Engineer: The target is a bacterial RelA/SpoT domain-containing protein: MMSLREQYEDRYANNLVPAANALEAVINNYLKPFVRVDRVSARAKSVDRFIKKSNKLEGKKKKYTDPLNQIQDQIGARIITYYLSDVKRIEEKILPYFQPIEEKAVVPESNWEFGYFGKHFIMALPNEIIYSASDRDNLPEFFELQIKTLFQHAWAEAEHDLAYKPELGELDGGEMRKLAFTAAQAWGADEIFNELFLKKAAEGEK

The starting nanobody, numbered sequentially, is: QVQLQESGGGLVQAGGSLRLSCAASGSDIDDLRVGWYRQAPGKQREFVAISRKKKIYYAGSVKGRFTISRDNAKNTVYLQMNSLEPEDTAVYYCNVWEPNGNYWGQGTQVTVSA

Modelled complex:
């Protein structure tokens, strides 16, 4: 009987990676006519990250009793835009092609904090990807879509890289305060650039 | 072309039950993704339940109260709704996804009185 890791390793190589590549192509094709999209990427969740997530606890019990069918972000896609207003614009342009299951604006828990900001969706995996797969039952039904600005993306990637270096230890309180400050700088950049862009766009329409 | 006809909606008191049906024609739903969505007045359409083969998923707000099922011989999808609450009041839409299209029914009204 295969372990969970072995089952996911098989799914990853034979099903998730090809589906992620196809998803990336599908999203790029839908977004082709639109400006101020920096990039699209789609990826399968790595084996180590899947196993780590599968072991999450909710109270004293495992959060996932059937992780292969319950974890919804085994395939993830990201659309990186220039400005905050582009996030909503691109959302409106692509939603007719997908069926959202859940939508979430991800923000820090309190108004006193800075950290990750983003717009996340859980979407049904497109029919053309499911239908063309050789083993449809070994594909998840959903993928996670994130739509972010350049600054939101940059901060998230740097923070993620720091979090995945356990050999460097945990950040202390002072170091976490510095990280929060960088998040505030990214937030401020987004606010100012979006304001300036909208001002110039309004003048150009006149 | 898949055509969908919902039925089974109506008025029910809180705590009651309804069973919605969605008869499909034009394609066999056996291997297709089928689901239910709902839309309350002034709100966006929201996910309720989805099924493909043995994989079934529910929105958190209805999990444990609603059950999606299908009868492939009758080409029909069902939504059994138990322990209904006034917040469940909405137009319920059946949805079938196939390789060449994503099809919706016209909806059936469910109204849950306090």
């Amino acid at each position: 009987m295969m372990s969970l890791r072995e089952q996911y390793e098989d799914r990853y190589a034979n099903n998730l990676v090809p589906a992620a590549n196809a998803l990336e192509a599908v999203i790029n094709n839908y977004l082709k006519p639109f400006v101020r999209v920096d990039r699209v990427s789609a990826r399968a969740k790595s084996v180590d990250r899947f196993i780590k997530k599968s072991n999450k606890l909710e109270g004293k019990k495992k959060k996932y009793t059937d992780p292969l069918n319950q974890i919804q972000d085994q395939i993830g896609a990201r659309i990186i835009t220039y400005y905050l207003s582009d996030v909503k614009r691109i959302e409106e342009k692509i939603l007719p092609y997908f069926q959202p299951i859940e939508e979430k604006a991800v923000v820090p828990e309190s108004n006193w904090e800075f950290g990750y900001f983003g717009k996340h969706f859980i979407m049904a995996l497109p029919n053309e990807i499911i239908y063309s797969a050789s083993d449809r039952d070994n594909l998840p039904e959903f993928f996670e879509l994130q739509i972010k600005t350049l600054f939101q993306h940059a901060w998230a990637e740097a923070e993620h890289d720091l979090a995945y270096k356990p050999e460097l230890g945990e950040l202390d309180g002072g170091e976490m305060r510095k990280l929060a400050f960088t998040a505030a700088q990214a937030w401020g950049a987004d606010e100012i650039f979006n304001e300036l862009f909208l001002k110039k766009a309004a003048e150009g329409e006149k | 072309q898949v055509q969908l006809q919902e039925s089974g909606g109506g008025l029910v008191q809180a705590g009651g039950s309804l069973r919605l049906s969605c008869a499909a024609s034009g394609s066999d739903i056996d291997d297709l993704r089928v689901g239910w969505y709902r839309q309350a007045p002034g709100k966006q359409r929201e996910f309720v339940a989805i099924s493909r083969k043995k994989k079934i998923y529910y929105a958190g707000s209805v999990k444990g109260r609603f059950t999606i099922s299908r009868d492939n011989a009758k080409n029909t999808v069902y939504l059994q709704m138990n322990s209904l609450e006034p917040e469940d009041t909405a137009v319920y839409y059946c949805n079938v996804w196939e390789p060449n299209g994503n099809y919706w029914g016209q909806g059936t009204q469910v109204t849950v009185s306090a």

Analyst: All structures and outcomes here are computed predictions, and real binding may differ.

Engineer: What does Asn100Tyr do in the binder's CDR3, where the asparagine has no stable target contact?

Analyst: The ranking is essentially unchanged, so the starting sequence remains the working design. Tyrosine finds no lasting partner either, and binder Trp97 leaves target Ala124.

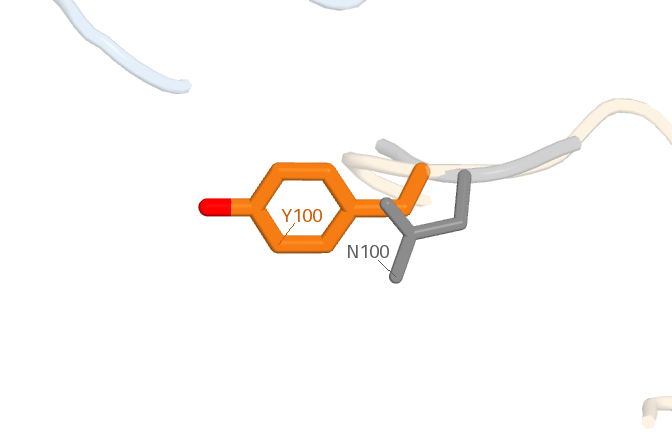
Asn100Tyr, with the old side chain gray and the new one orange; target residues, blue in close-ups, are too distant to appear. Only one of the repeated predictions is pictured each time, with dashes for its possible hydrogen bonds; the description keeps to bonds found in a majority of the models.

Engineer: CDR1's Arg33 forms a salt bridge with target Glu141 and a hydrogen bond to the Leu125 backbone. What about Arg33Ile?

Analyst: That variant ranks lower. Isoleucine rests against target Asn127 but can make neither polar link, which probably explains the drop.

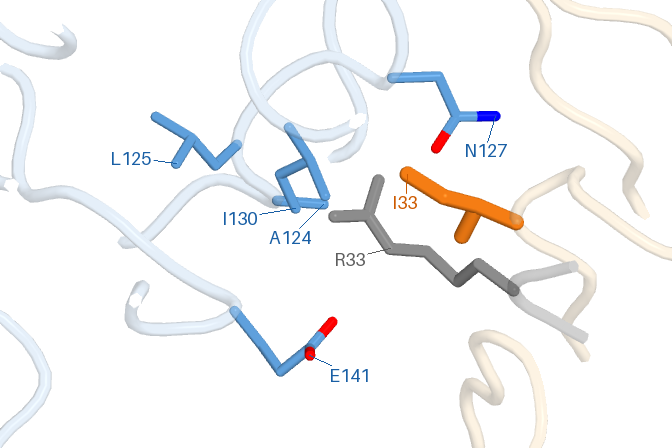
Arg33Ile beside target Leu125, Asn127 and Glu141.

Engineer: CDR2's Arg52 also pairs with target Glu141, lies against Ile130 and bonds to the Arg136 backbone. Suppose Arg33Tyr and Arg52His come together?

Analyst: The pair is inferior by the score, and no reliable pose emerges. Removing both positive partners of Glu141 may be responsible, though this variant cannot separate the substitutions.

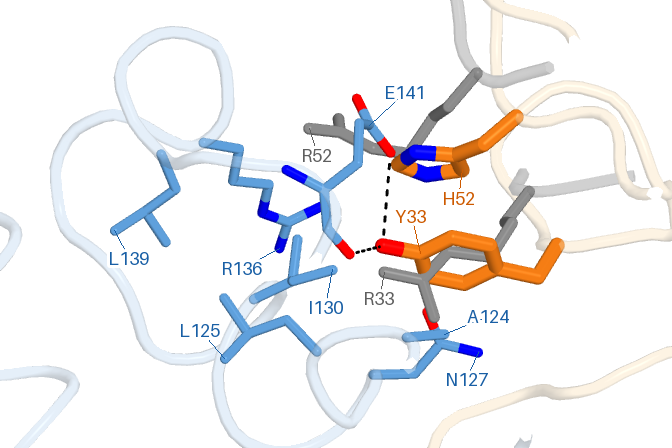
Arg33Tyr and Arg52His with target Leu125, Ile130, Arg136 and Glu141.

Engineer: And Ile50Gln, at the CDR2 residue touching target Phe142?

Analyst: It ranks about level and is not kept. Glutamine still meets Phe142, so the site seems to tolerate a polar side chain of similar bulk.

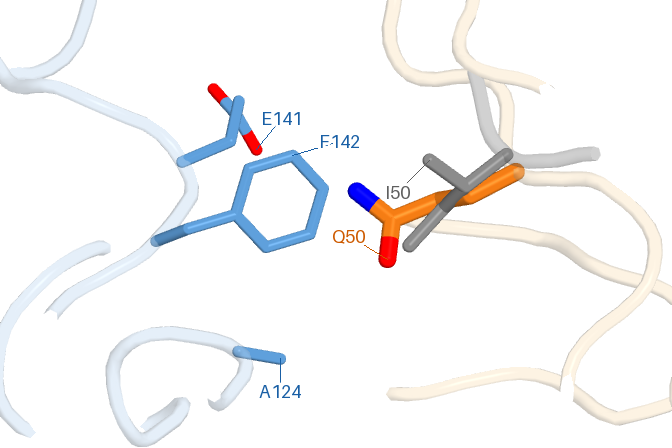
Ile50Gln near target Ala124, Glu141 and Phe142.

Engineer: CDR2's Tyr57 lies against target Glu141 and Phe142 and bonds to the Asn69 backbone, while CDR3's Trp97 touches target Gln99 and Ala124. How do Tyr57Arg and Trp97Tyr fare together?

Analyst: They roughly tie with the working design, which stays. Arg57 touches target Ile101 and Phe142, bonds to Gln72 and forms a salt bridge with Glu102. The new tyrosine meets target Pro126 and Asn127 and bonds to the backbone of the target's own Tyr97. Gains and losses may cancel.

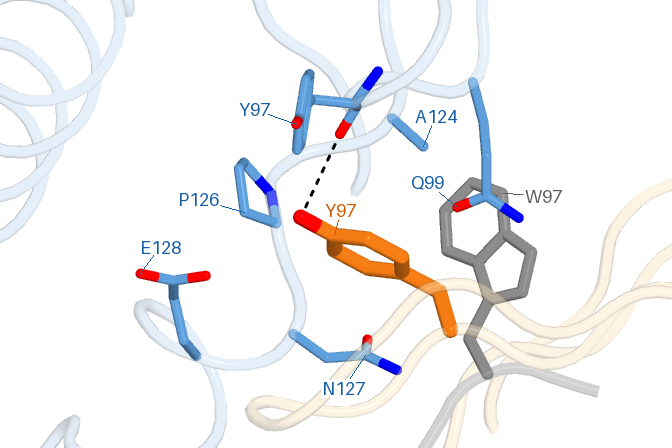
Trp97Tyr among target Tyr97, Gln99, Pro126 and Asn127.

Engineer: What about Arg33Tyr alone, replacing the arginine that links to target Leu125 and Glu141?

Analyst: By the score, it is inferior. Tyrosine contacts target Ala124, Asn127 and Ile130 and bonds to the Glu141 backbone, but the salt bridge is gone. As with isoleucine, new packing apparently cannot replace the charge. A pose survives, suggesting that His52 contributed to its loss in the earlier pair.

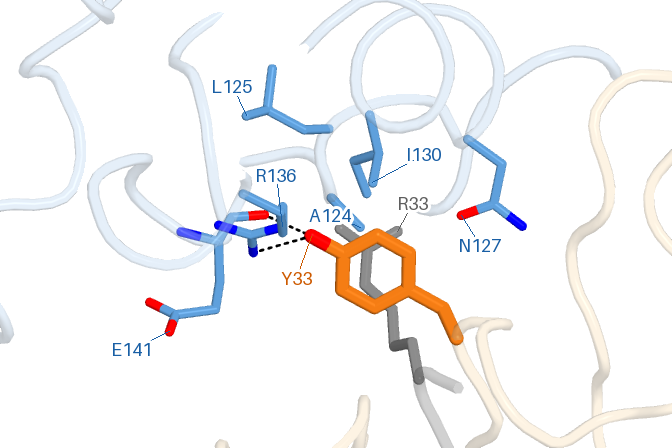
Arg33Tyr with target Ala124, Asn127, Ile130 and Glu141.

Engineer: CDR1's Asp31 has a salt bridge to target Arg136, and CDR3's Asn102 touches target Gln99. What happens with Asp31His and Asn102Leu?

Analyst: This variant ranks higher and becomes the working design. His31 gives up the bridge and only grazes target Tyr131, while Leu102 stays against Gln99. Binder Lys53 now reaches target Asp137, and binder Trp97 meets Asn127. Neither substitution can be credited from this comparison alone.

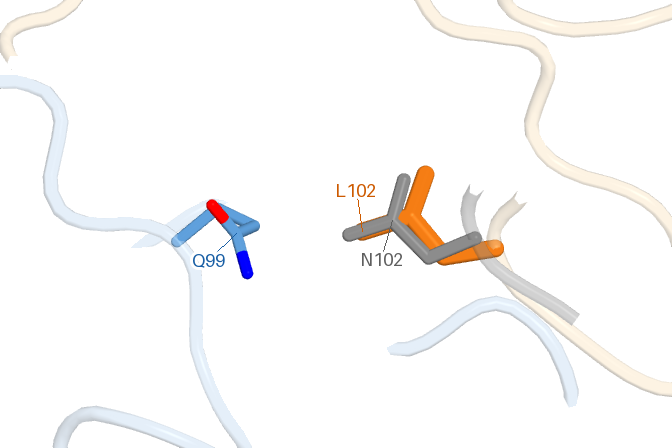
Asn102Leu beside target Gln99.

Engineer: What does Ile50Pro do to the binder's contact with target Phe142?

Analyst: The variant ranks far lower, with no dependable pose. Since glutamine is tolerated, the likely cause is that proline, with its constrained backbone and missing amide hydrogen, distorts the binder's strand.

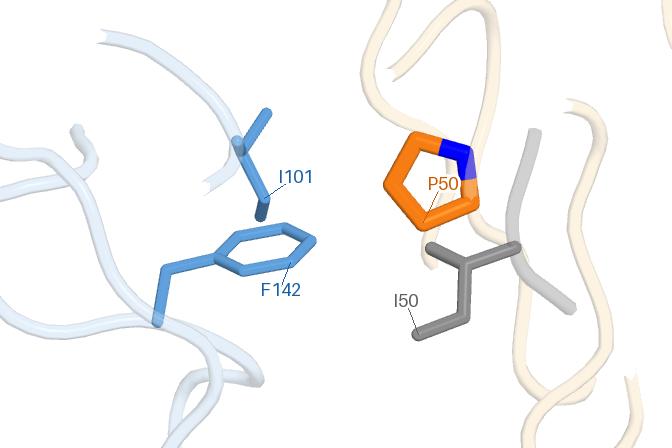
Ile50Pro near target Ile101 and Phe142.

Engineer: Binder Arg52 now bridges to both target Asp137 and Glu141, keeping its Ile130 and Arg136 contacts. How about Arg52Trp?

Analyst: It is far inferior by the score. Tryptophan lies against Ile130 and Glu141, but the pose moves, and binder Arg33 also loses its bridge to Glu141. A bulky, neutral ring probably suits this acidic patch poorly.

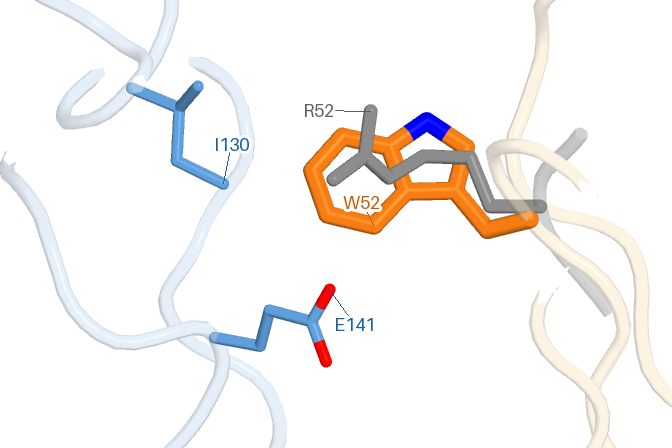
Arg52Trp with target Ile130 and Glu141, the old binder overlaid on the new pose.

Engineer: Leu102Asn restores the binder's original residue where leucine touches target Gln99. What follows?

Analyst: It ranks lower, and the asparagine holds no stable contact. Because His31 remains, this isolates a benefit from leucine, whose nonpolar side chain probably sits better along Gln99.

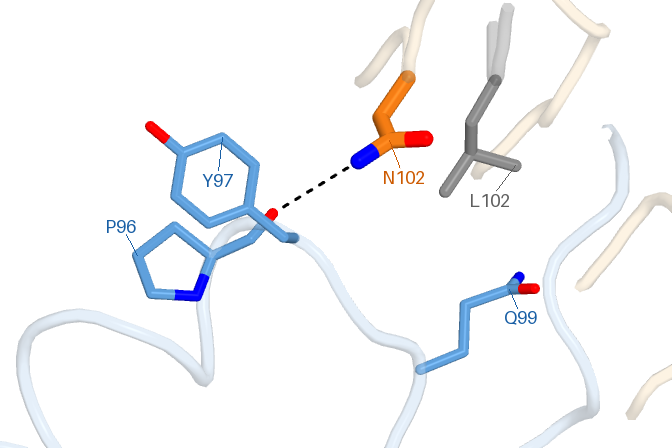
Leu102Asn near target Pro96, Tyr97 and Gln99.

Engineer: And Leu32Val in CDR1, where leucine rests on target Tyr131?

Analyst: The working design is superior by the score. Valine only skims the ring, and binder Arg33 loses a backbone hydrogen bond to Tyr131. The shorter side chain seems to lack the reach.

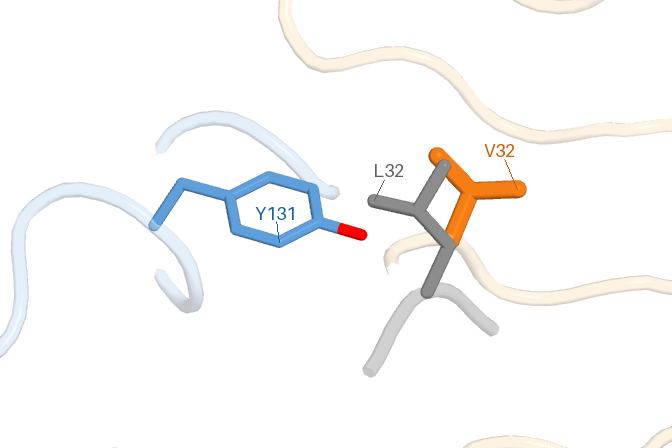
Leu32Val beside target Tyr131.

Engineer: What about Tyr57Ala, at the binder residue touching target Asn69, Glu141 and Phe142?

Analyst: Alanine ranks lower, keeping only the Phe142 contact. Both tyrosine and the arginine in the earlier pair can cover surface and form hydrogen bonds, so this position likely needs more than a methyl group.

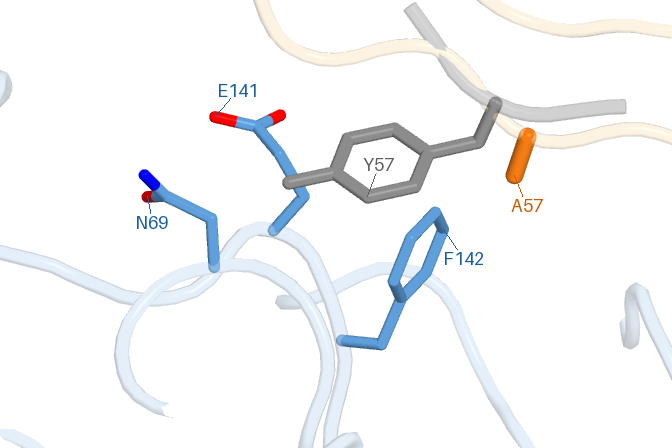
Tyr57Ala with target Asn69, Glu141 and Phe142.

Engineer: CDR3's Pro99 also lies against target Tyr131. How does Pro99Lys fare?

Analyst: It is superior by the score and is carried forward. Lysine has no persistent target contact, so its own interactions do not explain the gain. The pose shifts: binder His31 makes a backbone hydrogen bond to target Tyr131, and binder Arg33 makes one to Gln99, while binder Arg52 loses its links to Arg136 and Asp137. Removing proline may let the loop settle differently.

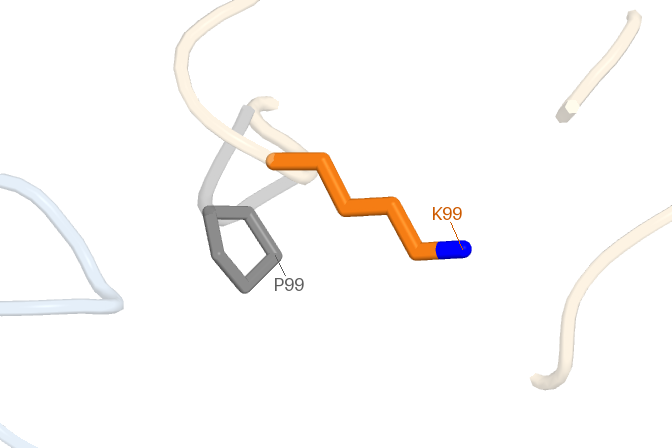
Pro99Lys, with the old binder overlaid on the new pose and no target residue near enough to draw.

Engineer: Binder Trp97 now touches target Tyr97, Pro126, Asn127 and Glu128, with a backbone hydrogen bond to Asn127. What does Trp97Gln do?

Analyst: That variant ranks far higher and becomes the working design. Glutamine fits against target Gln99 and Pro126 and bonds to the Asn127 backbone, though binder His31 loses its bond to Tyr131. A slimmer, flexible amide may suit this fairly polar surface better than a large ring.

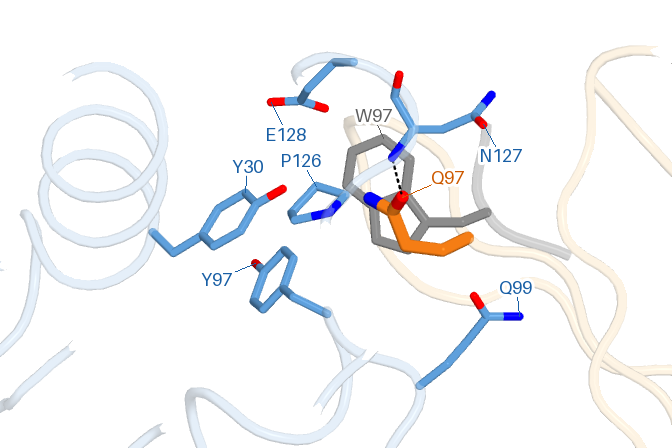
Trp97Gln among target Tyr97, Gln99, Pro126, Asn127 and Glu128.

Engineer: In CDR3, Val96 just brushes target Gln99. Leu102 now lies along target Pro96, Tyr97, Phe98 and Gln99, sharing a backbone hydrogen bond with Pro96. What about Val96Leu with Leu102Tyr?

Analyst: The ranking is far lower. The pose shifts, Leu96 has no lasting contact, and Tyr102 touches only target Gln99 and Asn127. Binder Arg33 also leaves Gln99. Added bulk may displace the loop, but either substitution could be responsible.

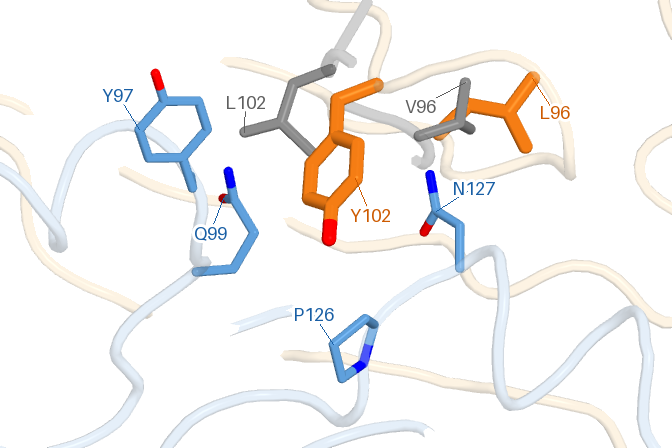
Val96Leu and Leu102Tyr near target Tyr97, Gln99 and Asn127, the old binder overlaid on the new pose.

Engineer: Which design is best overall?

Analyst: The one carrying Asp31His, Trp97Gln, Pro99Lys and Asn102Leu. It ranks far higher than the start and has a confidently predicted interface: QVQLQESGGGLVQAGGSLRLSCAASGSDIDHLRVGWYRQAPGKQREFVAISRKKKIYYAGSVKGRFTISRDNAKNTVYLQMNSLEPEDTAVYYCNVQEKNGLYWGQGTQVTVSA

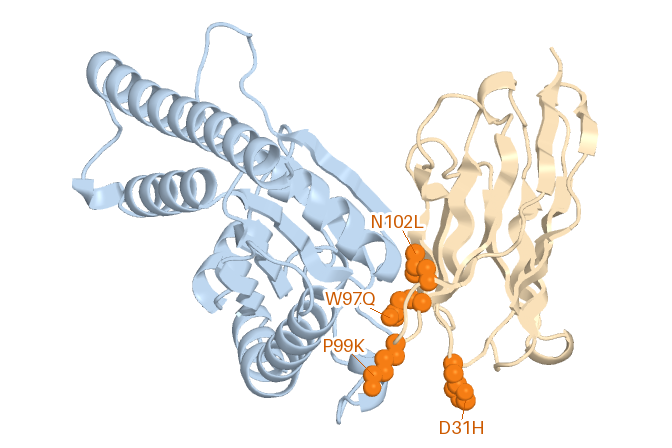
The final complex, with the target pale blue, the binder pale orange and the substituted side chains as orange spheres.

Engineer: What does this target want from a binder?

Analyst: The predictions favor arginines at binder positions 33 and 52, both paired with target Glu141, which binder Lys55 also bridges. Around target Ile101 and Phe142, they favor the packing supplied by binder Phe47, Ile50 and Tyr57, with glutamine tolerated at 50.

In CDR3, they favor glutamine at 97, bonding to the target's Asn127 backbone, and leucine at 102, lying along target Pro96 through Gln99. Lysine is preferred to proline at 99, perhaps for loop shape, while the contribution of His31 is never isolated.

They disfavor losing the charge at binder positions 33 or 52, shortening the side chains at 32 or 57, placing proline at 50, and enlarging 96 and 102 together.